# Mutating a minibinder against a Prolixibacter beta-barrel

The starting design is a helical, 93-residue minibinder that rests its first and fourth helices against the THAP4-like heme-binding beta-barrel domain-containing protein from Prolixibacter. All structures and binding outcomes here are computed, not measured.

Target sequence: MSILNKRNIVLLICLLSFSGVSFAQGNPLEQLNFLIGDWMGTGSGYGDTKSKVEVSFYYIMQGKFIEMDAESRFAPKGKNNKGQFHQEKGFFSYDEDRKLIIYRQFSNDGYVNQYYLNDTISTAHTLVFDTERTENFVPDGKARWIIQKEGDQHLSTSFNVAFPKQDFVNFGSQELIKNP

Starting binder sequence: SEEREEELKREIQYTMYKIVKFMLRNFLHIEKGVDDDKIEEFLKEAFKDPDITNDEIIEKVAEFLDSVGVEEDEKEKFLELLRSALSWSDEEQ

The predicted pose of the binder on its target:
Amino acid sequence: MSILNKRNIVLLICLLSFSGVSFAQGNPLEQLNFLIGDWMGTGSGYGDTKSKVEVSFYYIMQGKFIEMDAESRFAPKGKNNKGQFHQEKGFFSYDEDRKLIIYRQFSNDGYVNQYYLNDTISTAHTLVFDTERTENFVPDGKARWIIQKEGDQHLSTSFNVAFPKQDFVNFGSQELIKNP
Amino acid sequence: SEEREEELKREIQYTMYKIVKFMLRNFLHIEKGVDDDKIEEFLKEAFKDPDITNDEIIEKVAEFLDSVGVEEDEKEKFLELLRSALSWSDEEQ
């Protein structure tokens, strides 16, 4: 005769729910885990001007998404270079129907780029994101965002654009060191 | 048809405009802090001519870069890239 009644089963289920911190196992964004943390370093744009960059990646909404926050600052230089503050926010999600990691990026320039992780050319240490749709960008233009794990505490990134019928050209890069 | 031909011209012009805008904002606004309004004013004036050619755009951009103090090395590099970026339109025209 089973002595375990419905009340005891319910209590056990609730206890498992409270320990649901392990619930994040089987996470379709797991291959992005090396990004998680706070990073700072330098960026270069098209014109060789250097910037100070801060980037963070962190899980949000109970591990369903990863948020990226980035700020970069170009210092004033001479009378014709007032410096500039650049800000980006982005979100990684998993599209279950397509089995694709999607990255949506918003910038204070007004561009909105939706990328997919290109599994054909990505590796465990080199993530290649290609645009699948854009807002306010160049018609028939493409962007490619590349994130490389250079070491446990070192990332490099590049932002690349292909104008219609052309190969990708680099428009910016970053060298990032993980904060303690 | 004439309607389709006009639509294609508008699409080509719009794409040329967006390429120039992206490149100028990426280089001048983001890196140099040139006001977006100044870039938009230039773009509006440059693209008033619906038949503007790549060579004419390059020339106008060169003058604009001079007006905001861009150095010759950077200017020549930028214009070379811009000419390449616009070259698709030669095949469409």

On helix 1, Ile19, Phe22 and Met23 cover a hydrophobic target patch that includes Val138, Phe163 and Phe171. Further along, Arg25 forms a salt bridge with target Asp109, and Glu31 hydrogen-bonds to the target backbone. Helix 4 runs from target Tyr46 to the loop bearing Pro164, Lys165 and Gln166.

Each step mutates the reference, meaning the best binder so far.

## Leu8Lys and Trp88Phe

The first step puts lysine in place of Leu8, away from the interface on helix 1, and phenylalanine in place of Trp88, which leans from helix 4 onto target Pro164 and Lys165.

Predicted affinity for this variant goes up, making it the reference. Phe88 keeps both contacts, Lys8 makes no lasting one, and binder Glu92 loses its salt bridge to target Lys165. These contacts leave the gain unexplained.

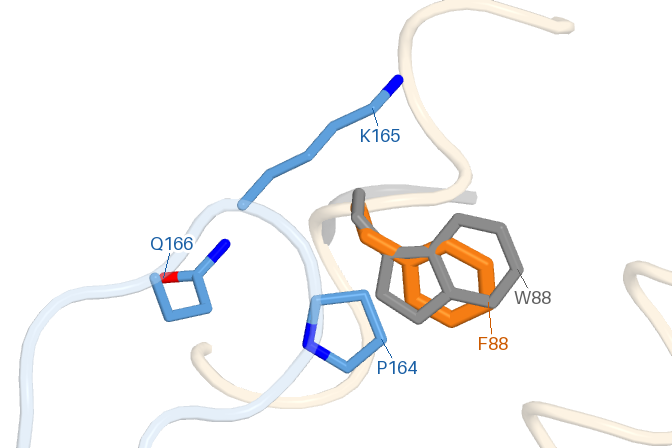
Phenylalanine (orange) in place of Trp88 (gray), with target Pro164, Lys165 and Gln166 (blue). Here and below, any dashes link polar atoms that lie close in one sampled model; the text follows the consensus of the predictions, so the two can differ.

## Ser84Glu and Phe88Gly

Helix 4 takes glutamate in place of Ser84, which grazes target Gln166, and glycine in place of Phe88, which covers the same loop.

It would seem that the pair leaves predicted affinity lower. Glu84 engages Gln166, but Gly88 hardly reaches the loop. Losing the ring may be the cost, and glycine also tends to loosen helices.

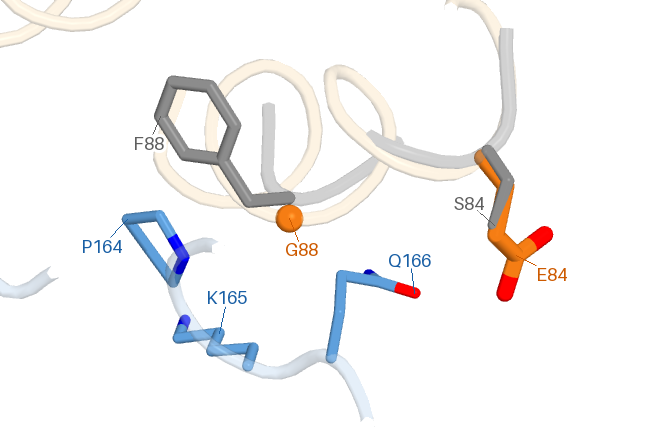
Glycine in place of Phe88 and glutamate in place of Ser84, with target Pro164, Lys165 and Gln166.

## Lys18Asn, Phe22Tyr, Ile30Leu and Phe88Ser

This step puts asparagine in place of Lys18, tyrosine in place of Phe22, leucine in place of Ile30 and serine in place of Phe88. The old residues meet the target's Asn136 backbone, hydrophobic patch, His86 and Pro164 loop, respectively.

The modelled complex binds far less tightly than the reference. Asn18 loses the hydrogen bond to Asn136, while Tyr22 brings a hydroxyl among largely nonpolar neighbors. Either could hurt, as could the missing ring at 88.

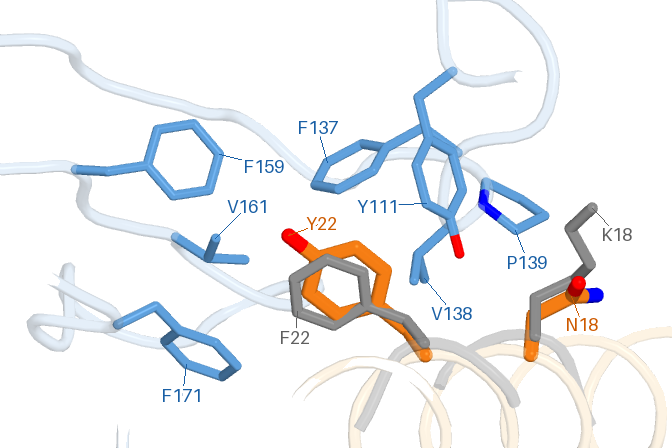
Tyrosine in place of Phe22 and asparagine in place of Lys18, with target residues including Tyr111, Phe137 and Val138.

## Met23Tyr and Phe88Trp

Next come tyrosine in place of Met23, which lies against target Phe163 and Phe171, and tryptophan in place of Phe88, beside target Pro164 and Lys165.

When these are introduced, the predicted complex is much weaker. Tyr23 additionally reaches target Tyr46, but binder Leu81 loses target Val169 and Phe171. The rigid ring may crowd a space that flexible methionine fits.

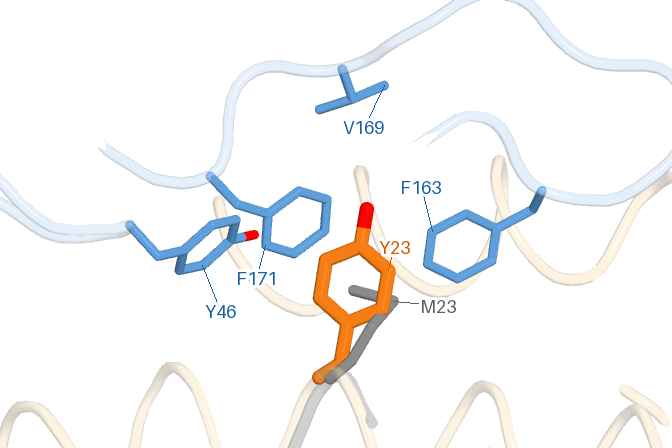
Tyrosine in place of Met23, with target Tyr46, Phe163, Val169 and Phe171.

## Ile19Trp, Asn26Val, Glu31Thr and Leu81Met

The binder receives tryptophan in place of Ile19, valine in place of Asn26, threonine in place of Glu31 and methionine in place of Leu81. Ile19 and Leu81 touch the hydrophobic patch, Asn26 skims it, and Glu31 hydrogen-bonds to the backbone of target Tyr46 and Gly47.

Predicted affinity goes down. Trp19 reaches more of the target, but binder Phe22 loses target Phe163, and Thr31 lacks glutamate's bonds to Tyr46 and Gly47. The added bulk apparently does not compensate.

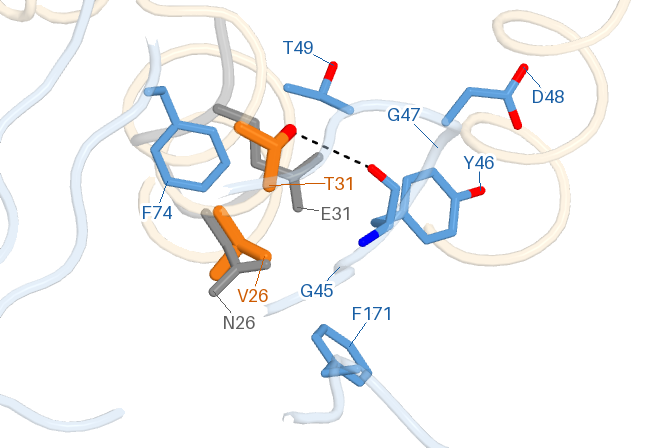
Threonine in place of Glu31 and valine in place of Asn26, with target residues including Tyr46, Gly47 and Phe171.

## Thr15Ala and Glu31Gln

Helix 1 takes alanine in place of Thr15, which brushes target Pro139, and glutamine in place of the backbone-binding Glu31.

These mutations appear to leave computed affinity lower. Gln31 bonds to target Tyr46 but not Gly47, which binder Phe27 also loses. A carboxylate, accepting hydrogen bonds on both oxygens, may suit this backbone better than an amide.

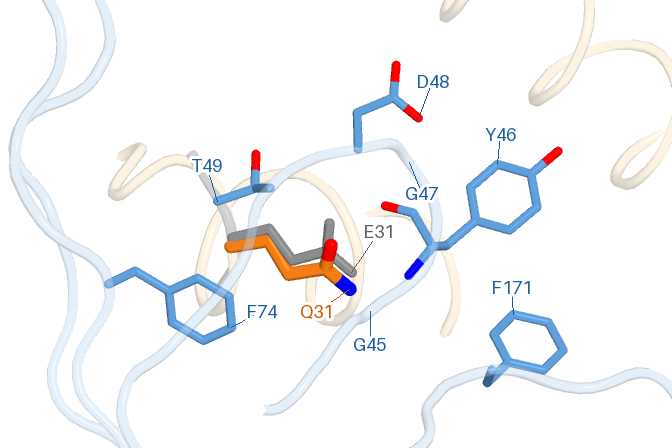
Glutamine in place of Glu31, with target residues including Gly45, Tyr46, Gly47 and Phe74.

## Lys18Arg and Ile19Leu

Here arginine goes in place of Lys18, which bonds to the backbone of target Asn136, and leucine in place of Ile19, which touches target Val138 and Phe163.

The complex is predicted to bind far less tightly than the reference. Arg18 bonds to target Phe137 instead, Leu19 adds target Pro139, and binder Tyr14 and Met23 each lose packing. Side-chain shape seems to matter here even when charge and hydrophobicity are conserved.

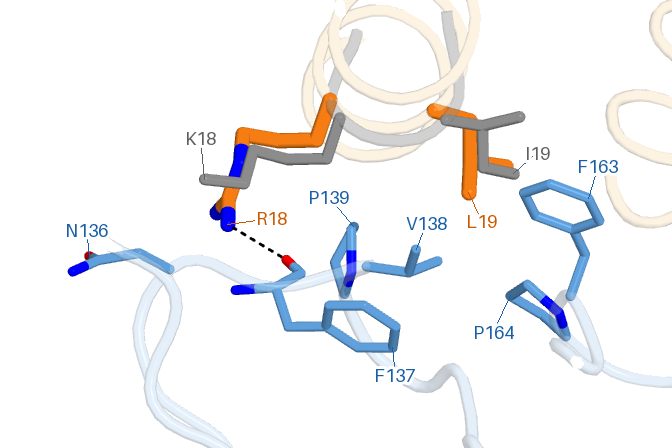
Arginine in place of Lys18 and leucine in place of Ile19, with target Asn136 through Pro139, Phe163 and Pro164.

## Ile12Val, Glu74Gln, Leu81Thr and Glu92Leu

This step places valine in place of Ile12, glutamine in place of Glu74, threonine in place of Leu81 and leucine in place of Glu92. On helix 4, Glu74 grazes target Gly47, and Leu81 touches target Tyr46, Val169 and Phe171. The others have no lasting contact.

With these introduced, the modelled complex is tighter, and the variant becomes the reference. Thr81 hydrogen-bonds to Tyr46, and Gln74 to the Gly47 backbone. Binder Lys77 and Glu31 gain bonds to target Tyr46 and Thr49, respectively. This polar network plausibly helps, though no single mutation can be credited.

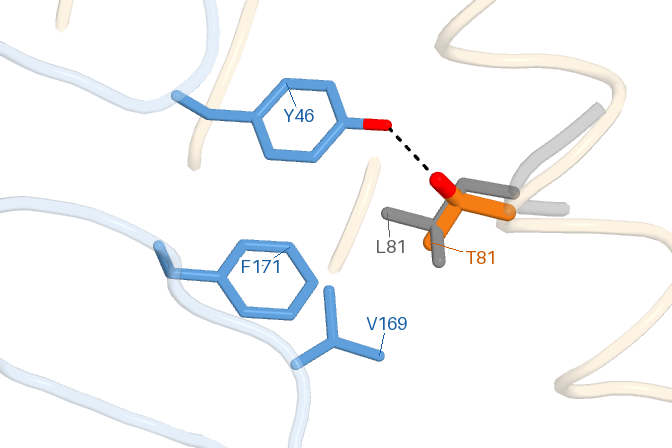
Threonine in place of Leu81, with target Tyr46, Val169 and Phe171.

## Phe27Leu and Phe88Gly

Leucine goes in place of Phe27, which rests on target Tyr46 and Gly47, and glycine in place of Phe88, which rests on target Pro164.

Predicted affinity for the variant drops. Both new residues only skim their partners, suggesting that the rings supply useful reach.

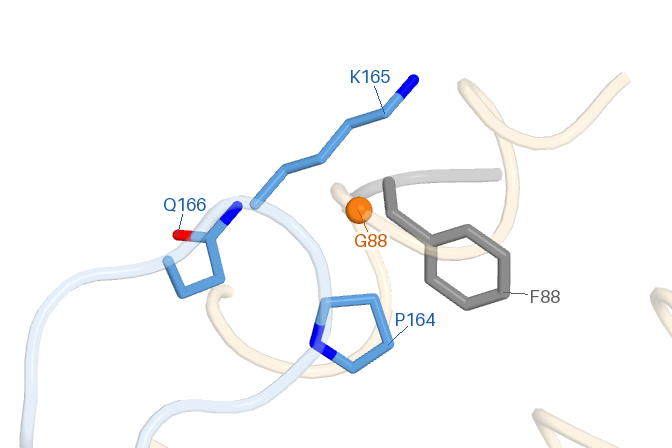
Glycine in place of Phe88, with target Pro164, Lys165 and Gln166.

## Ile52Val and Val61Ser

The binder takes valine in place of Ile52, in a loop, and serine in place of Val61, on helix 3. Neither old residue steadily touches the target.

It would seem that this leaves predicted affinity where it was, so the reference stands. Both positions stay off the interface, and a new salt bridge from binder Asp35 to target Lys82 brings no evident benefit.

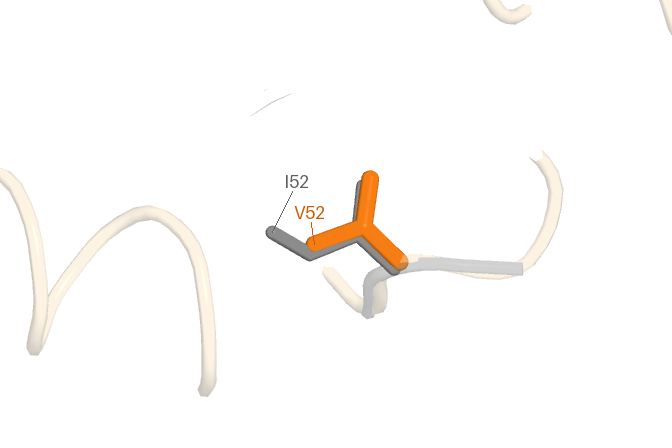
Valine in place of Ile52, with no target residue near enough to draw.

## Asn26Arg and Gln74Glu

Next are arginine in place of Asn26, which brushes target Tyr46 and Phe171, and glutamate in place of Gln74, which bonds to target Gly47.

The modelled complex binds about as tightly as the reference, which is retained. Arg26 reaches target Phe159, while Glu74 bonds to the backbone of target Asp48, close to that residue's negative charge. Binder Arg25 loses its salt bridge. Gains and losses may cancel.

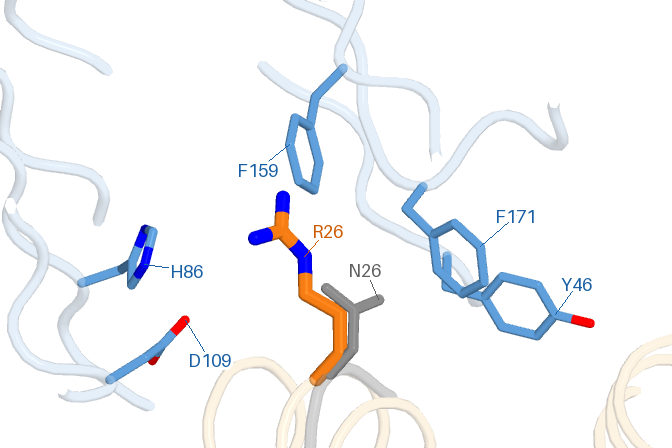
Arginine in place of Asn26, with target residues including Asp109, Phe159 and Phe171.

## Phe22Leu, Arg25Met, Asp35Glu and Phe78Thr

This variant has leucine in place of Phe22, methionine in place of Arg25, glutamate in place of Asp35 and threonine in place of Phe78. Phe22 fills the hydrophobic patch, Arg25 pairs with target Asp109, Phe78 touches target Tyr46, and loop residue Asp35 has no steady partner.

When these are introduced, the predicted complex is much weaker. Leu22 misses target Phe159 and Val161, Met25 lets go of Asp109, and Thr78 scarcely meets Tyr46. Lost packing and lost charge pairing probably both contribute.

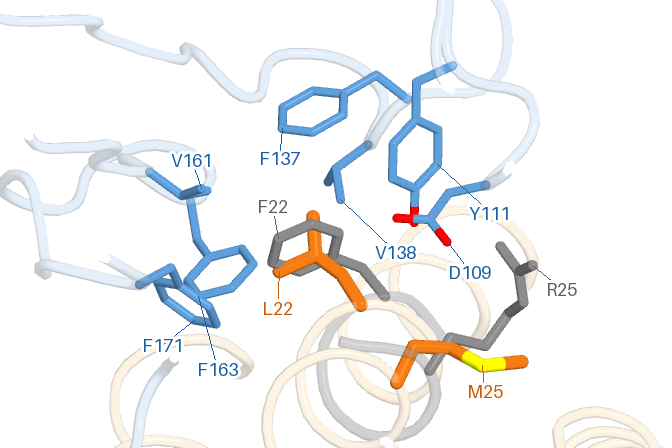
Leucine in place of Phe22 and methionine in place of Arg25, with target residues including Asp109, Tyr111 and Val161.

## Val68Asn and Lys77Asn

Asparagine goes in place of both Val68, which grazes target Asn80 from helix 3, and Lys77, which lies against and bonds to target Tyr46.

Predicted affinity stays about the same, and neither mutation is kept. Asn68 has no steady contact, while Asn77 retains only the bond from its own backbone to Tyr46. The lysine side chain thus looks dispensable.

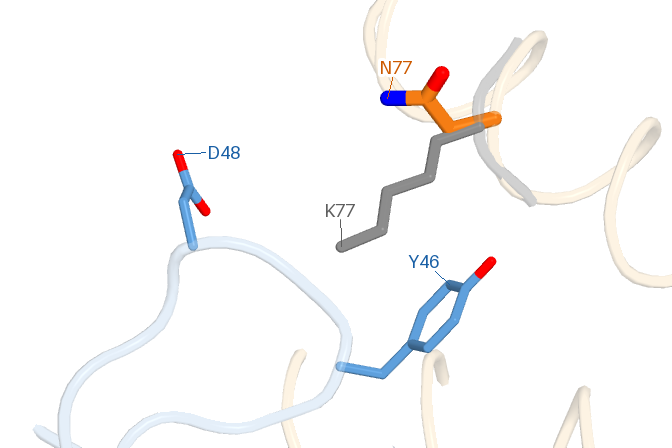
Asparagine in place of Lys77, with target Tyr46 and Asp48.

## Phe22Leu and Glu31Met

Helix 1 receives leucine in place of Phe22, in the hydrophobic patch, and methionine in place of Glu31, which bonds to target Tyr46, Gly47 and Thr49.

The pair appears to leave computed affinity far lower. Leu22 again misses target Phe159, and Met31 makes none of glutamate's hydrogen bonds. Two anchors are probably weakened at once.

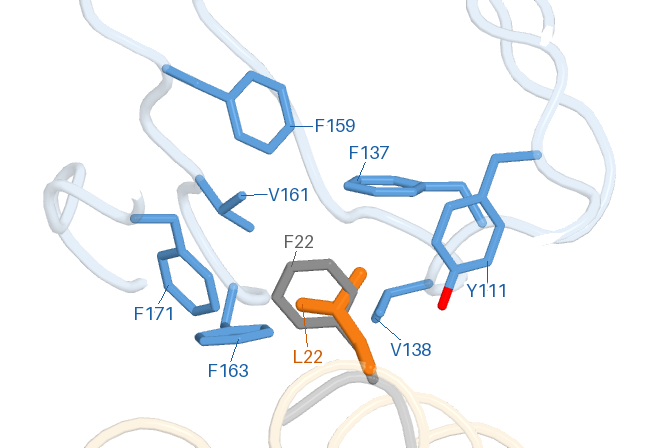
Leucine in place of Phe22, with target residues including Tyr111, Phe159 and Phe171.

## Lys32Met and Ser84Thr

Methionine goes in place of Lys32, which meets target Asn81 and Lys82 from helix 1, and threonine in place of Ser84, which hydrogen-bonds to target Gln166.

The complex is expected to bind about as tightly as the reference, which stays. Both new residues make only glancing contact, so the lost interactions probably contribute little.

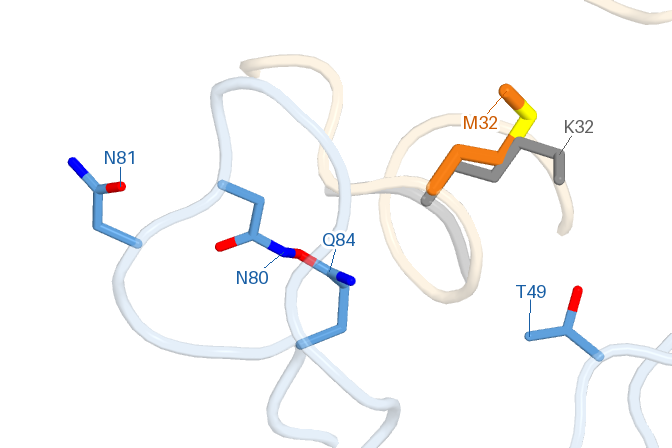
Methionine in place of Lys32, with target Thr49, Asn80, Asn81 and Gln84.

## What this target wants from a binder

The best design overall carries Lys8, Val12, Gln74, Thr81, Phe88 and Leu92. It is predicted to bind more tightly than the start, with a confidently modelled interface.

Final binder sequence: SEEREEEKKREVQYTMYKIVKFMLRNFLHIEKGVDDDKIEEFLKEAFKDPDITNDEIIEKVAEFLDSVGVEEDQKEKFLETLRSALSFSDELQ

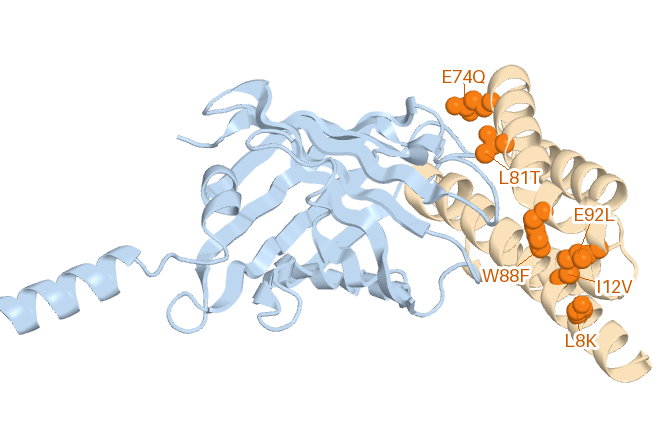
The final complex, with the target pale blue, the binder pale orange and side chains that differ from the start as orange spheres.

Because mutations always come in groups, preferences at single positions are inferences. On binder helix 1, the predictions favor phenylalanine at 22, flanked by Ile19 and Met23, for the hydrophobic patch, and Phe27 against target Tyr46. Around these they favor specific polar partners: Lys18 for the target's Asn136 backbone, Arg25 for its Asp109, and Glu31 for its backbone at Tyr46 and Gly47.

On helix 4, they favor neutral hydrogen-bonding residues, Thr81 and less clearly Gln74, near target Tyr46 and Gly47, plus phenylalanine at 88 against target Pro164. Binder positions 32, 52, 61, 68 and 77 appear tolerant. The predictions argue against bulky rings at 19 or 23, leucine or tyrosine at 22, replacing the carboxylate at 31, very small residues at 88, and even conservative swaps at 18 and 19 together.